# Mutating an antibody against a Paenibacillus DUF2642 protein

The target is a DUF2642 domain-containing protein from Paenibacillus.

Target sequence: MNLMDRLAQHVKHEVMLQAEGFASEAGMLQKVGKRFIRVSDQYFVPHTLHEIVLLNGPRKQGAASVSLRTTYGGSFSAELVKVGTDFAEVVVSREAARTKQWVLIPLARVISIEETG

Starting antibody Fv, with heavy chain (HC) and light chain (LC) each numbered sequentially: VH: DVQLQESGPSLVKPSQTLSLTCSVTGDSFSKEYWSWIRKFPGNRLEYMGYVDSDGDSDYNPSLKSRISITRDTSKNQYYLDLNSVTTEDTATYYCANGFLEYWGQGTLVTVSA VL: DIVLTQSPATLSVTPGNSVSLSCRASQSVDRSLHWYQQKSHESPRLLIKYVTYLESGIPSRFRGRGRGTRFRLSINSVETEDFGMYFCQQGSETPLTFGGGTKLEIK

Structure prediction before any mutation:
């Protein structure tokens, strides 16, 4: 399963997008094409993003604790849900949000994933 | 457009396994996530769990030791098995997609000696 | 588990009047709060997802608002077909949970 296939399962559901100097509000994922998605009437290139947050729906709990090193934000702890052909899906506990986030990260943004624990 | 239909017994004895089938019509069965929900007497709704497009399942922790949700893509069906039932499992059982947008009509299952 | 508390439990209204139903969450669900209607002998019907998005075919007299822990469903000029049960549902965390419901009945 690649990133665009995983995103297609969330069409008509809300996501948040994060990139360099950019963090979107929650927005409706309207369409998934081959290389572009439309969120709240704007087009984005998912593989250029840092993170895509899934805000609702069928999300599996993480199975393994990992340390994730990224190109954009250093290292952080997460629970690994899966590694697709071009993305990682993780559950991250963000203290600022005081809640768990289900996050898709393009593998171009991942330096390493190391099991912990 | 997607339609869901529950089928199975309406009466189950305590300690037995409650087994239900959801038949799905429409063009998206293999791509979707499929859920089971139940409504107790007194209007309390409980999300039971789902099976995903890869055949992996996740369950409400309150049911984790007793529940199994599986699918058969060749039949466009998915299934609920709830083991060791008691009278507290008497409810109307609904199938639905993973986002709870499309619901079956529901089937009342009574657990009684 | 995130507990959703709906109030009032029962709401009596004369058709033509407007009503507002409350849903409160035990912790923030941000915008992942959805509203369902269930009439007697029917399945739940999704009315509104993500607080404010009306589902296709739902009349515009239904309106949602809120964020975080406090949410409301408004029905402007209630019609006889609107009587029944109303549930809120959160999708922020697993397990998904529902409120206890509000029964909307004719006065």
């Amino acid at each position: 399963m690649n990133l665009m296939d995983r995103l297609a399962q969330h069409v008509k559901h809300e996501v948040m997008l994060q990139a360099e100097g950019f963090a979107s509000e929650a927005g409706m994922l309207q369409k998934v094409g081959k290389r572009f998605i439309r969120v709240s009437d704007q087009y984005f290139v998912p593989h250029t993003l840092h993170e895509i947050v899934l805000l609702n729906g069928p999300r599996k709990q993480g199975a393994a604790s990992v340390s994730l090193r990224t190109t954009y934000g250093g290292s952080f702890s997460a629970e690994l849900v899966k590694v697709g052909t071009d993305f990682a899906e993780v559950v991250v506990s963000r203290e600022a949000a005081r809640t768990k986030q289900w996050v898709l990260i393009p593998l171009a943004r991942v330096i390493s994933i190391e099991e912990t624990g | 457009d997607v339609q869901l239909q529950e089928s199975g017994p309406s009466l189950v004895k305590p300690s037995q396994t409650l087994s239900l089938t959801c038949s799905v019509t429409g063009d998206s069965f293999s791509k979707e996530y499929w859920s089971w929900i139940r409504k107790f007497p007194g209007n309390r709704l409980e999300y039971m769990g789902y099976v995903d497009s890869d055949g992996d399942s996740d369950y409400n922790p309150s049911l984790k030791s007793r529940i199994s949700i599986t699918r058969d893509t060749s039949k466009n069906q998915y299934y609920l098995d709830l083991n060791s039932v008691t009278t507290e499992d008497t409810a109307t059982y609904y199938c639905a997609n993973g986002f709870l947008e499309y619901w079956g009509q529901g089937t009342l299952v009574t657990v009684s000696a | 588990d995130i507990v959703l508390t709906q109030s009032p439990a029962t709401l009596s209204v004369t058709p033509g009047n407007s009503v507002s139903l409350s849903c409160r969450a035990s912790q923030s669900v941000d915008r992942s709060l959805h509203w369902y209607q269930q009439k007697s002998h029917e399945s739940p019907r999704l009315l509104i997802k993500y607080v404010t998005y009306l589902e296709s075919g739902i009349p515009s007299r239904f309106r949602g608002r809120g964020r975080g822990t406090r949410f409301r469903l408004s029905i402007n000029s209630v019609e006889t077909e609107d009587f029944g049960m109303y549930f809120c549902q959160q999708g922020s965390e697993t397990p998904l949970t529902f409120g206890g419901g509000t029964k909307l009945e004719i006065k």

All structures and binding effects here are computed rather than measured, and may be mistaken.

## Step 1: HC Ser53Tyr

HC Ser53, in CDR-H2, hydrogen-bonds to the target's Gln9. (Residues without HC or LC belong to the target.) How does the tyrosine variant stack up against the parent, meaning the best design so far?

Predicted binding is roughly level, so the parent stays. The ring lies against Met1, Arg6, Gln9 and Lys82 and hydrogen-bonds to Arg6. The added packing may only offset the lost bond to Gln9.

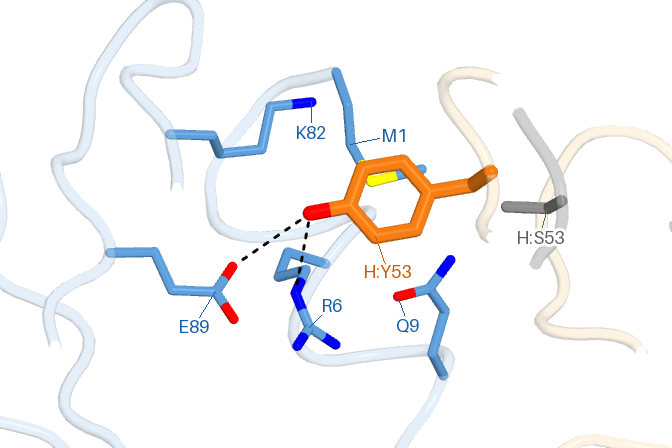
HC Ser53Tyr near the target's Met1, Arg6, Gln9 and Lys82, with the old side chain gray, the new one orange and target residues blue. In every panel, a dashed line is a polar contact in that particular model; some don't hold up in repeat predictions, and the text doesn't count them.

## Step 2: HC Phe99Ala and LC Tyr50Ile

HC Phe99, in CDR-H3, packs against His10, His13, Asn56 and Gly57. LC Tyr50, in CDR-L2, both packs against and hydrogen-bonds to His13, Glu14 and Asn56. Are these mutations harmful or helpful to the complex?

They are predicted to be very harmful and are dropped. No reliable binding pose emerges. Removing both rings probably strips too much from the patch around His13 and Asn56, though their shares cannot be separated.

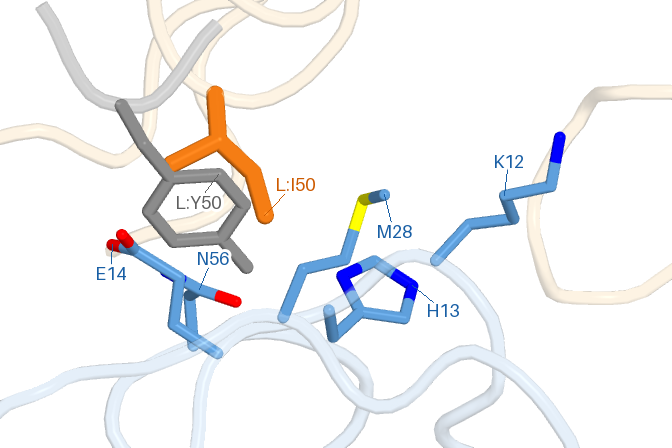
LC Tyr50Ile with the target's His13, Glu14, Met28 and Asn56.

## Step 3: LC Glu93Asp

LC Glu93, in CDR-L3, only grazes Arg59, Thr99 and Lys100. Does shortening it to aspartate make a better binder?

Yes, it is predicted to bind better and becomes the parent. The aspartate keeps the negative charge and merely brushes Trp102, so the contacts do not explain the gain.

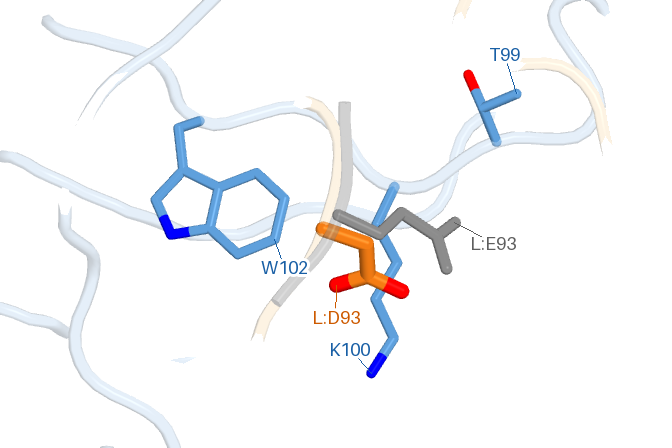
LC Glu93Asp beside the target's Thr99, Lys100 and Trp102.

## Step 4: HC Tyr33Gln and HC Phe99Asn

HC Tyr33, in CDR-H1, rests against Gln9 and Pro58, while HC Phe99 covers His10, His13, Asn56 and Gly57. How does a variant with amides at both positions compare in affinity?

It is predicted to fall far short of the parent and is discarded. Its placement on the target is uncertain. Small polar groups may be poor substitutes for the broad surface that one or both rings supply.

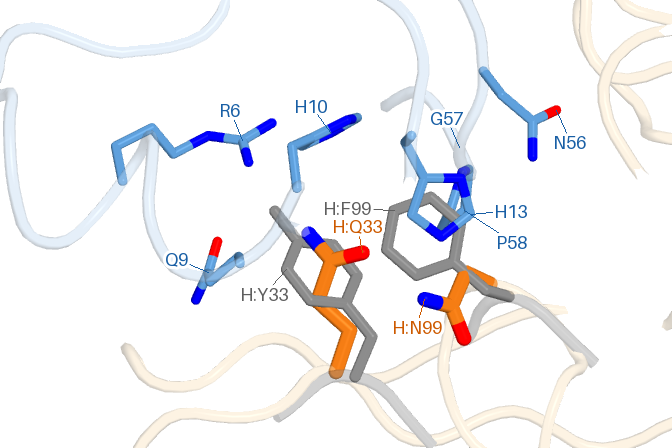
HC Tyr33Gln and HC Phe99Asn among the target's Gln9, His10, His13, Asn56 and Pro58.

## Step 5: HC Tyr33Asp

Here only HC Tyr33, the ring against Gln9 and Pro58, changes. Would aspartate make binding worse or better?

Neither, by prediction, and the parent stays. HC Asp33 still touches Pro58, though HC Asp56 loses its salt bridge to Lys60. This ring seems dispensable, which points suspicion for step 4 toward HC Phe99Asn.

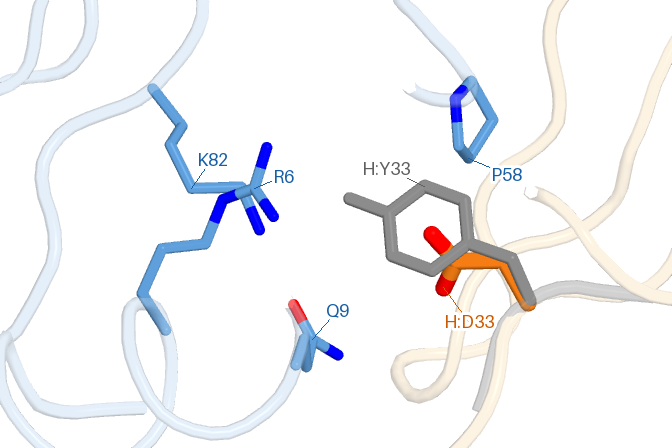
HC Tyr33Asp near the target's Arg6, Gln9, Pro58 and Lys82.

## Step 6: LC Ser32Thr and LC Thr94Tyr

LC Ser32, in CDR-L1, hydrogen-bonds to Asn56 and the backbone of Leu55. LC Thr94, in CDR-L3, makes only glancing contact with Arg59 and Gln61 in this parent. Do the mutations weaken or strengthen binding?

They are predicted to strengthen it, and both carry forward. LC Thr32 keeps the Leu55 bond and now packs against Asn56, LC Tyr94 lies against Arg59 and Gln61, and HC Asp52 gains a salt bridge to Lys82. A snugger fit along the Leu55–Gln61 loop is a plausible cause, but neither mutation can be credited alone.

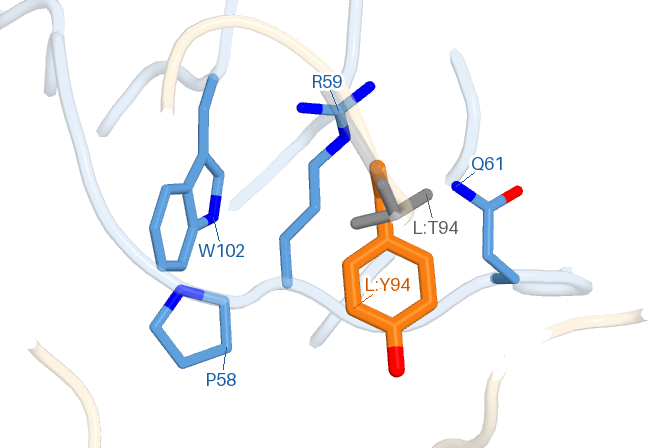
LC Thr94Tyr with the target's Pro58, Arg59, Gln61 and Trp102.

## Step 7: HC Asp52Arg and LC Gly91Pro

HC Asp52, in CDR-H2, holds that salt bridge to Lys82. LC Gly91, in CDR-L3, skims Leu55, Asn56 and Gly57. How does this pair stack up against the parent?

It comes out behind in predicted binding and is dropped. LC Pro91 packs against Asn56 and makes a backbone hydrogen bond to Arg59. HC Arg52 contacts Arg6 and Gln9, but puts positive charge near both Arg6 and Lys82. Trading attraction for repulsion is the likely cost, although the proline may contribute.

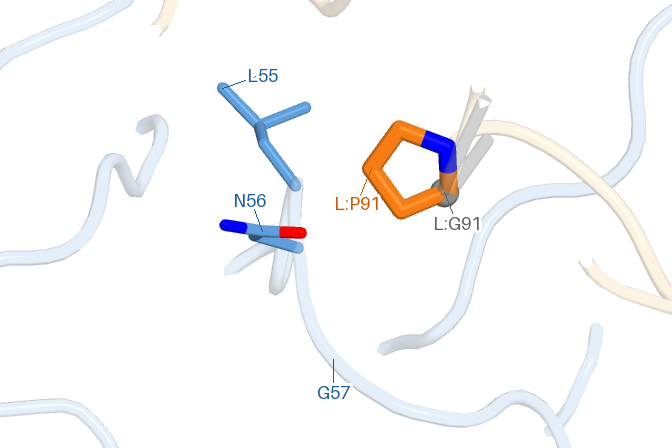
LC Gly91Pro beside the target's Leu55, Asn56 and Gly57.

## Step 8: LC Tyr50His and LC Asp93Tyr

LC Tyr50 packs and hydrogen-bonds across His13, Glu14 and Asn56, whereas LC Asp93 hardly reaches Arg59. Is this combination harmful or helpful?

It is predicted to be very harmful, so the parent stays. LC His50 keeps the tyrosine's contacts except the hydrogen bond to Asn56, LC Tyr93 settles against Thr99, and HC Tyr50 loses its packing with Arg59. These modest changes do not readily explain so large a drop.

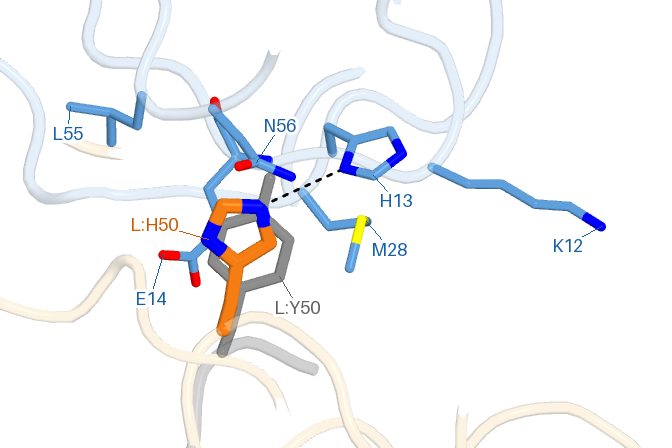
LC Tyr50His with the target's His13, Glu14, Leu55 and Asn56.

## Step 9: LC Tyr50Asn and LC Tyr94Asp

LC Tyr50 spans His13, Glu14 and Asn56, and LC Tyr94 lies against Arg59 and Gln61. Does replacing both with small polar residues give a better binder?

No, it is predicted to be a poorer one and is set aside. LC Asn50 still reaches Glu14 and Asn56 but lets go of His13. LC Asp94 hydrogen-bonds to Gln61 but leaves Arg59, and the HC Asp52 salt bridge shifts from Lys82 to Lys60. Thinner coverage of His13 or Arg59 could be responsible.

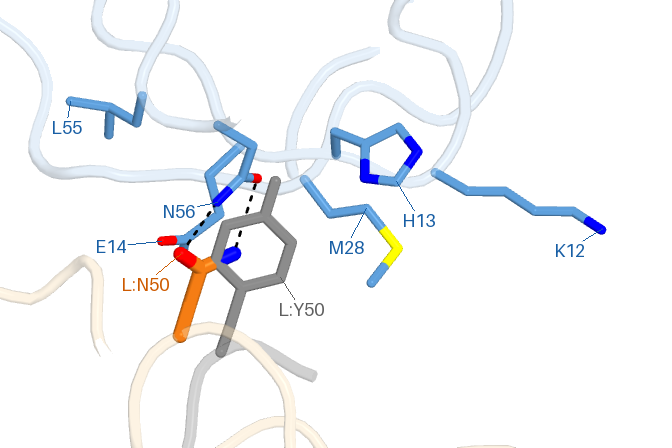
LC Tyr50Asn with the target's His13, Glu14, Met28 and Asn56.

## Step 10: HC Tyr33Leu and HC Phe99Met

In this parent, HC Tyr33 hydrogen-bonds to Arg6 and touches Gln9 and Pro58. HC Phe99 covers Gln9, His10, His13, Asn56 and Gly57. How do these two nonaromatic replacements compare in affinity?

The variant closely matches the parent in the prediction and is not adopted. HC Leu33 keeps the Gln9 contact, and HC Met99 retains all the phenylalanine's partners except Gln9. HC position 99 appears to need hydrophobic bulk more than a ring as such.

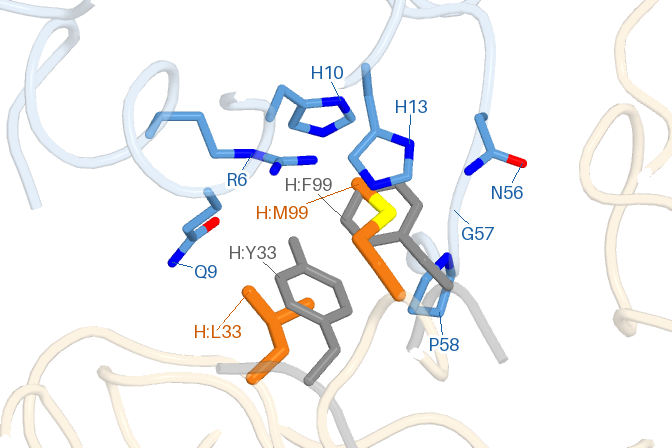
HC Tyr33Leu and HC Phe99Met among the target's Gln9, His10, His13, Asn56 and Gly57.

## Step 11: HC Tyr33Ser and HC Phe99Ser

HC Tyr33 again starts against Arg6, Gln9 and Pro58, and HC Phe99 against the patch around His10, His13 and Asn56. Would serine at both make binding worse or better?

Much worse, by prediction, and the parent stays. No dependable pose is found. Alanine, asparagine and serine at HC 99 all accompany large losses while methionine does not, suggesting that this space needs filling, though each comes with a second mutation.

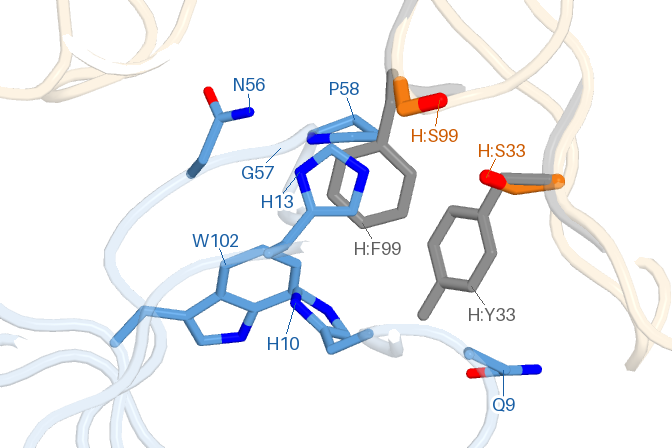
HC Tyr33Ser and HC Phe99Ser overlaid on the parent's pose, near the target's Gln9, His10, His13, Asn56 and Pro58.

## Step 12: HC Tyr50Thr and HC Glu101Phe

HC Tyr50, in CDR-H2, packs against Pro58 and Arg59 and hydrogen-bonds to the Lys60 backbone. HC Glu101, in CDR-H3, hydrogen-bonds to His13. Do the mutations weaken or strengthen binding?

They are predicted to weaken it greatly and are dropped. The complex cannot be modelled with confidence. Threonine lacks tyrosine's reach, and phenylalanine cannot replace glutamate's hydrogen bond, so either loss could matter.

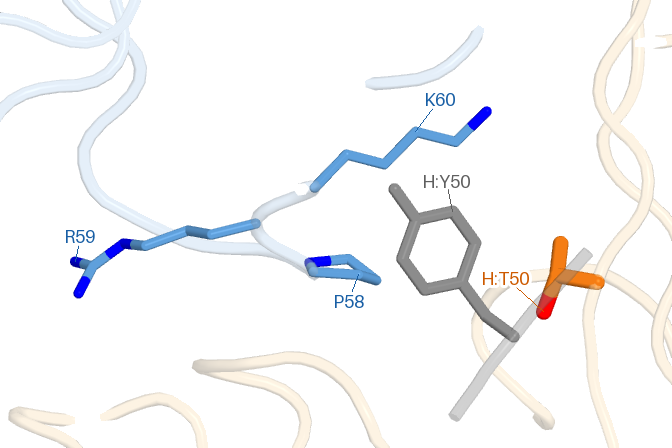
HC Tyr50Thr beside the target's Pro58, Arg59 and Lys60.

## Step 13: HC Ser57Trp and HC Asp58Glu

In CDR-H2, HC Ser57 just brushes Lys60, while HC Asp58 packs against Lys60 and hydrogen-bonds to the Gln61 backbone. How does this variant stack up?

Predicted binding is roughly level, and the parent stays. The tryptophan engages Lys60 no more than serine does. The glutamate keeps the backbone bond and adds packing with Gln61, and HC Asp56 replaces HC Asp52 as the partner of Lys82. The main interactions seem to be preserved.

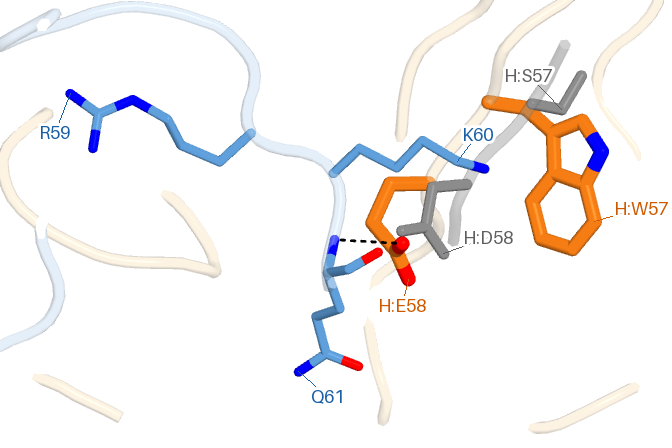
HC Ser57Trp and HC Asp58Glu along the target's Arg59, Lys60 and Gln61.

## Step 14: LC Tyr50His

This mutation from step 8 now comes alone, replacing the ring that spans His13, Glu14 and Asn56. Is it harmful or helpful?

It is predicted to be roughly neutral and is not kept. Histidine preserves the hydrogen bonds to His13 and the Glu14 backbone and still packs against Glu14 and Asn56, so a smaller polar ring apparently suffices. The loss in step 8 therefore points to LC Asp93Tyr, at least in combination with this histidine.

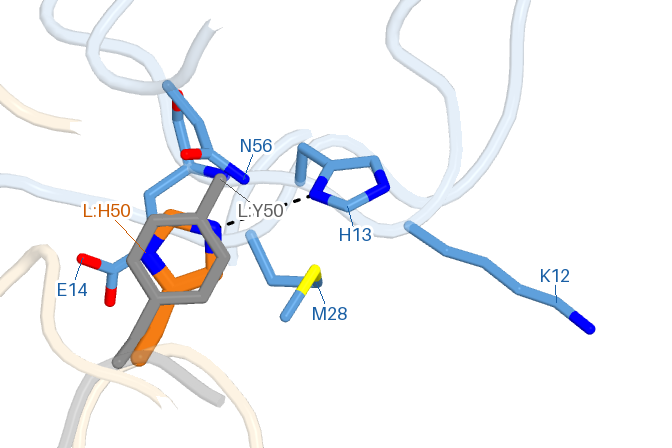
LC Tyr50His near the target's Lys12, His13, Glu14, Met28 and Asn56.

## Step 15: HC Asp58Trp

HC Asp58 sits against Lys60 and hydrogen-bonds to the Gln61 backbone. Does tryptophan here make a better binder?

No, predicted binding is poorer, and the parent stays. The ring packs against Gln61 but gives up both original contacts. Elsewhere, HC Asp52 switches from Lys82 to Lys60, and LC Thr32 loses its bond to Leu55. Since glutamate is tolerated in step 13, this site probably prefers an acid that can accept the backbone hydrogen bond.

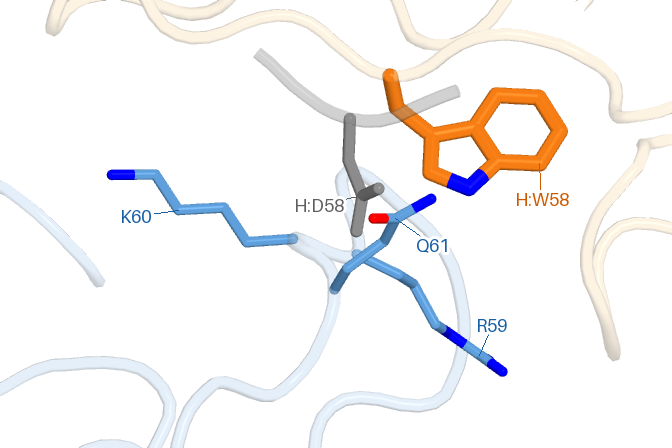
HC Asp58Trp beside the target's Arg59, Lys60 and Gln61.

## Step 16: LC Ser92Gln and LC Asp93Glu

In CDR-L3, LC Ser92 grazes Leu55, Arg59 and Lys100, and LC Asp93 grazes Arg59. How does lengthening both affect affinity?

The variant is predicted to fall short of the parent and is dropped. LC Gln92 makes a backbone hydrogen bond to Arg59, LC Glu93 stays peripheral, and LC Tyr94 loses its packing with Arg59. Undoing step 3 may account for the decline, though the glutamine is not tested alone.

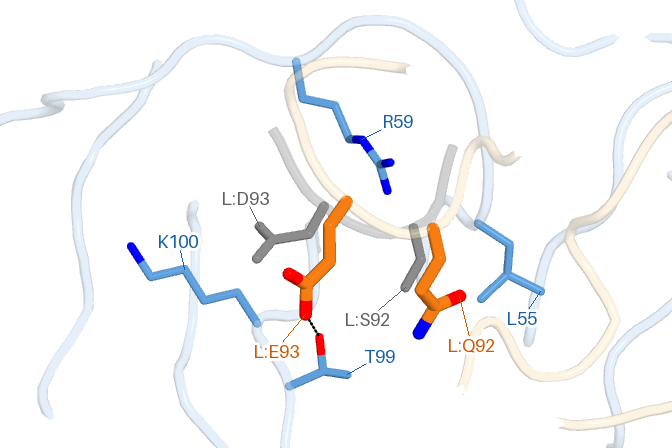
LC Ser92Gln and LC Asp93Glu near the target's Leu55, Arg59, Thr99 and Lys100.

## Step 17: HC Gly98Val and LC Tyr94Asn

HC Gly98, in CDR-H3, scarcely contacts Pro58, while LC Tyr94 lies against Arg59 and Gln61. Would this pair make binding worse or better?

Better, by prediction, and it becomes the parent. HC Val98 packs against Pro58, as does the framework residue HC Tyr47. LC Asn94 contacts Pro58, Arg59 and Gln61 and hydrogen-bonds to the Arg59 backbone. HC Tyr33 leaves Pro58 and bonds to Lys82, and HC Tyr50 releases Arg59 and Lys60. Enclosing the nonpolar proline and satisfying the neighboring backbone could both help, but their contributions are not separated.

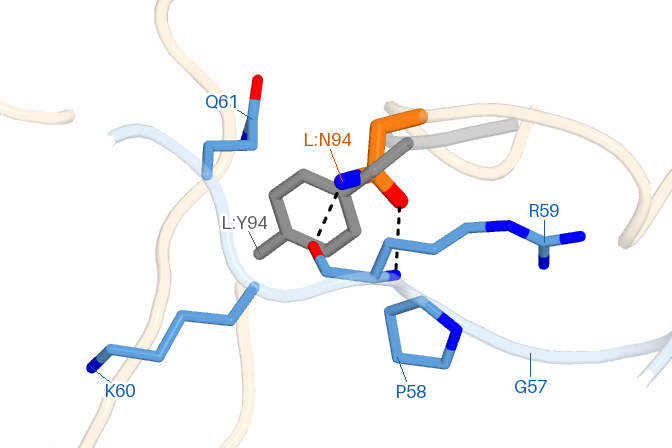
LC Tyr94Asn along the target's loop from Gly57 to Gln61.

## Step 18: HC Tyr33Ser

HC Tyr33 now hydrogen-bonds to Lys82. Does serine here weaken or strengthen binding?

Neither: predicted binding holds steady, and the parent stays. The serine makes no lasting contact, and the HC Asp52 salt bridge to Lys82 also disappears, so that bridge seems optional. Although the parent differs, this tolerance further implicates HC Phe99Ser in step 11.

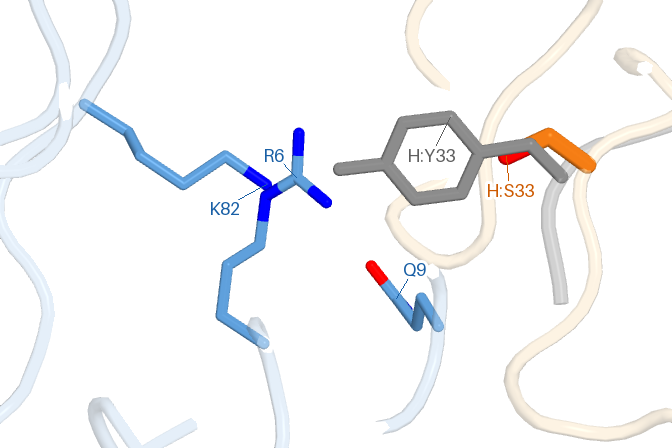
HC Tyr33Ser near the target's Arg6, Gln9 and Lys82.

## The best design

The best design comes from step 17 and differs from the start by HC Gly98Val, LC Ser32Thr, LC Glu93Asp and LC Thr94Asn. It is predicted to bind far better than the starting antibody, with a confidently modelled interface.

Its sequence: VH: DVQLQESGPSLVKPSQTLSLTCSVTGDSFSKEYWSWIRKFPGNRLEYMGYVDSDGDSDYNPSLKSRISITRDTSKNQYYLDLNSVTTEDTATYYCANVFLEYWGQGTLVTVSA VL: DIVLTQSPATLSVTPGNSVSLSCRASQSVDRTLHWYQQKSHESPRLLIKYVTYLESGIPSRFRGRGRGTRFRLSINSVETEDFGMYFCQQGSDNPLTFGGGTKLEIK

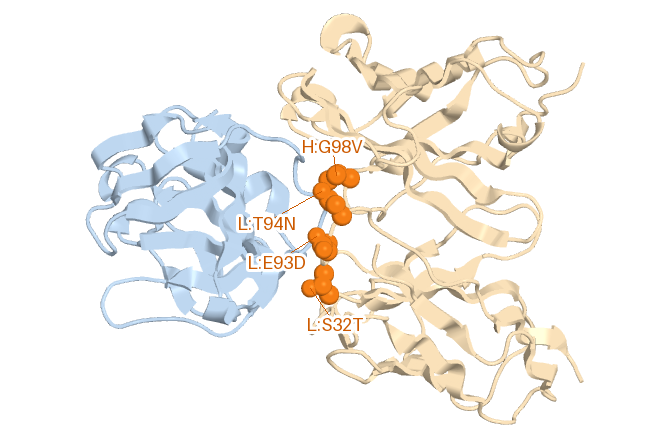
The final complex, with the target pale blue, the antibody pale orange and side chains that differ from the start as orange spheres.

## What this target wants from a binder

The predictions favor a binder that covers the patch around His10, His13 and Asn56 while gripping the Leu55–Gln61 loop. On the patch, they favor a large hydrophobic side chain at HC 99, phenylalanine or methionine, and a hydrogen-bonding ring at LC 50, tyrosine or histidine. HC Glu101 bonds to His13, and LC Arg31 and LC Tyr53 engage Glu14, though none of these is tested alone.

Along the loop, the favored design surrounds Pro58 with HC Val98, HC Tyr47, HC Tyr50 and LC Leu96, and sets LC Thr32 against Asn56. Polar groups meet the target's backbone: LC Asn94 at Arg59, and an acid at HC 58 at Gln61. Aspartate is preferred at LC 93, for reasons the contacts leave unclear.

The predictions argue against small residues at HC 99, tryptophan at HC 58, longer side chains at LC 93, and replacing HC Tyr50 and HC Glu101 together. Positive charge facing Arg6 and Lys82 also looks unfavorable. HC 33, 53 and 57 appear tolerant, and the substitutions tried there bring no predicted gain.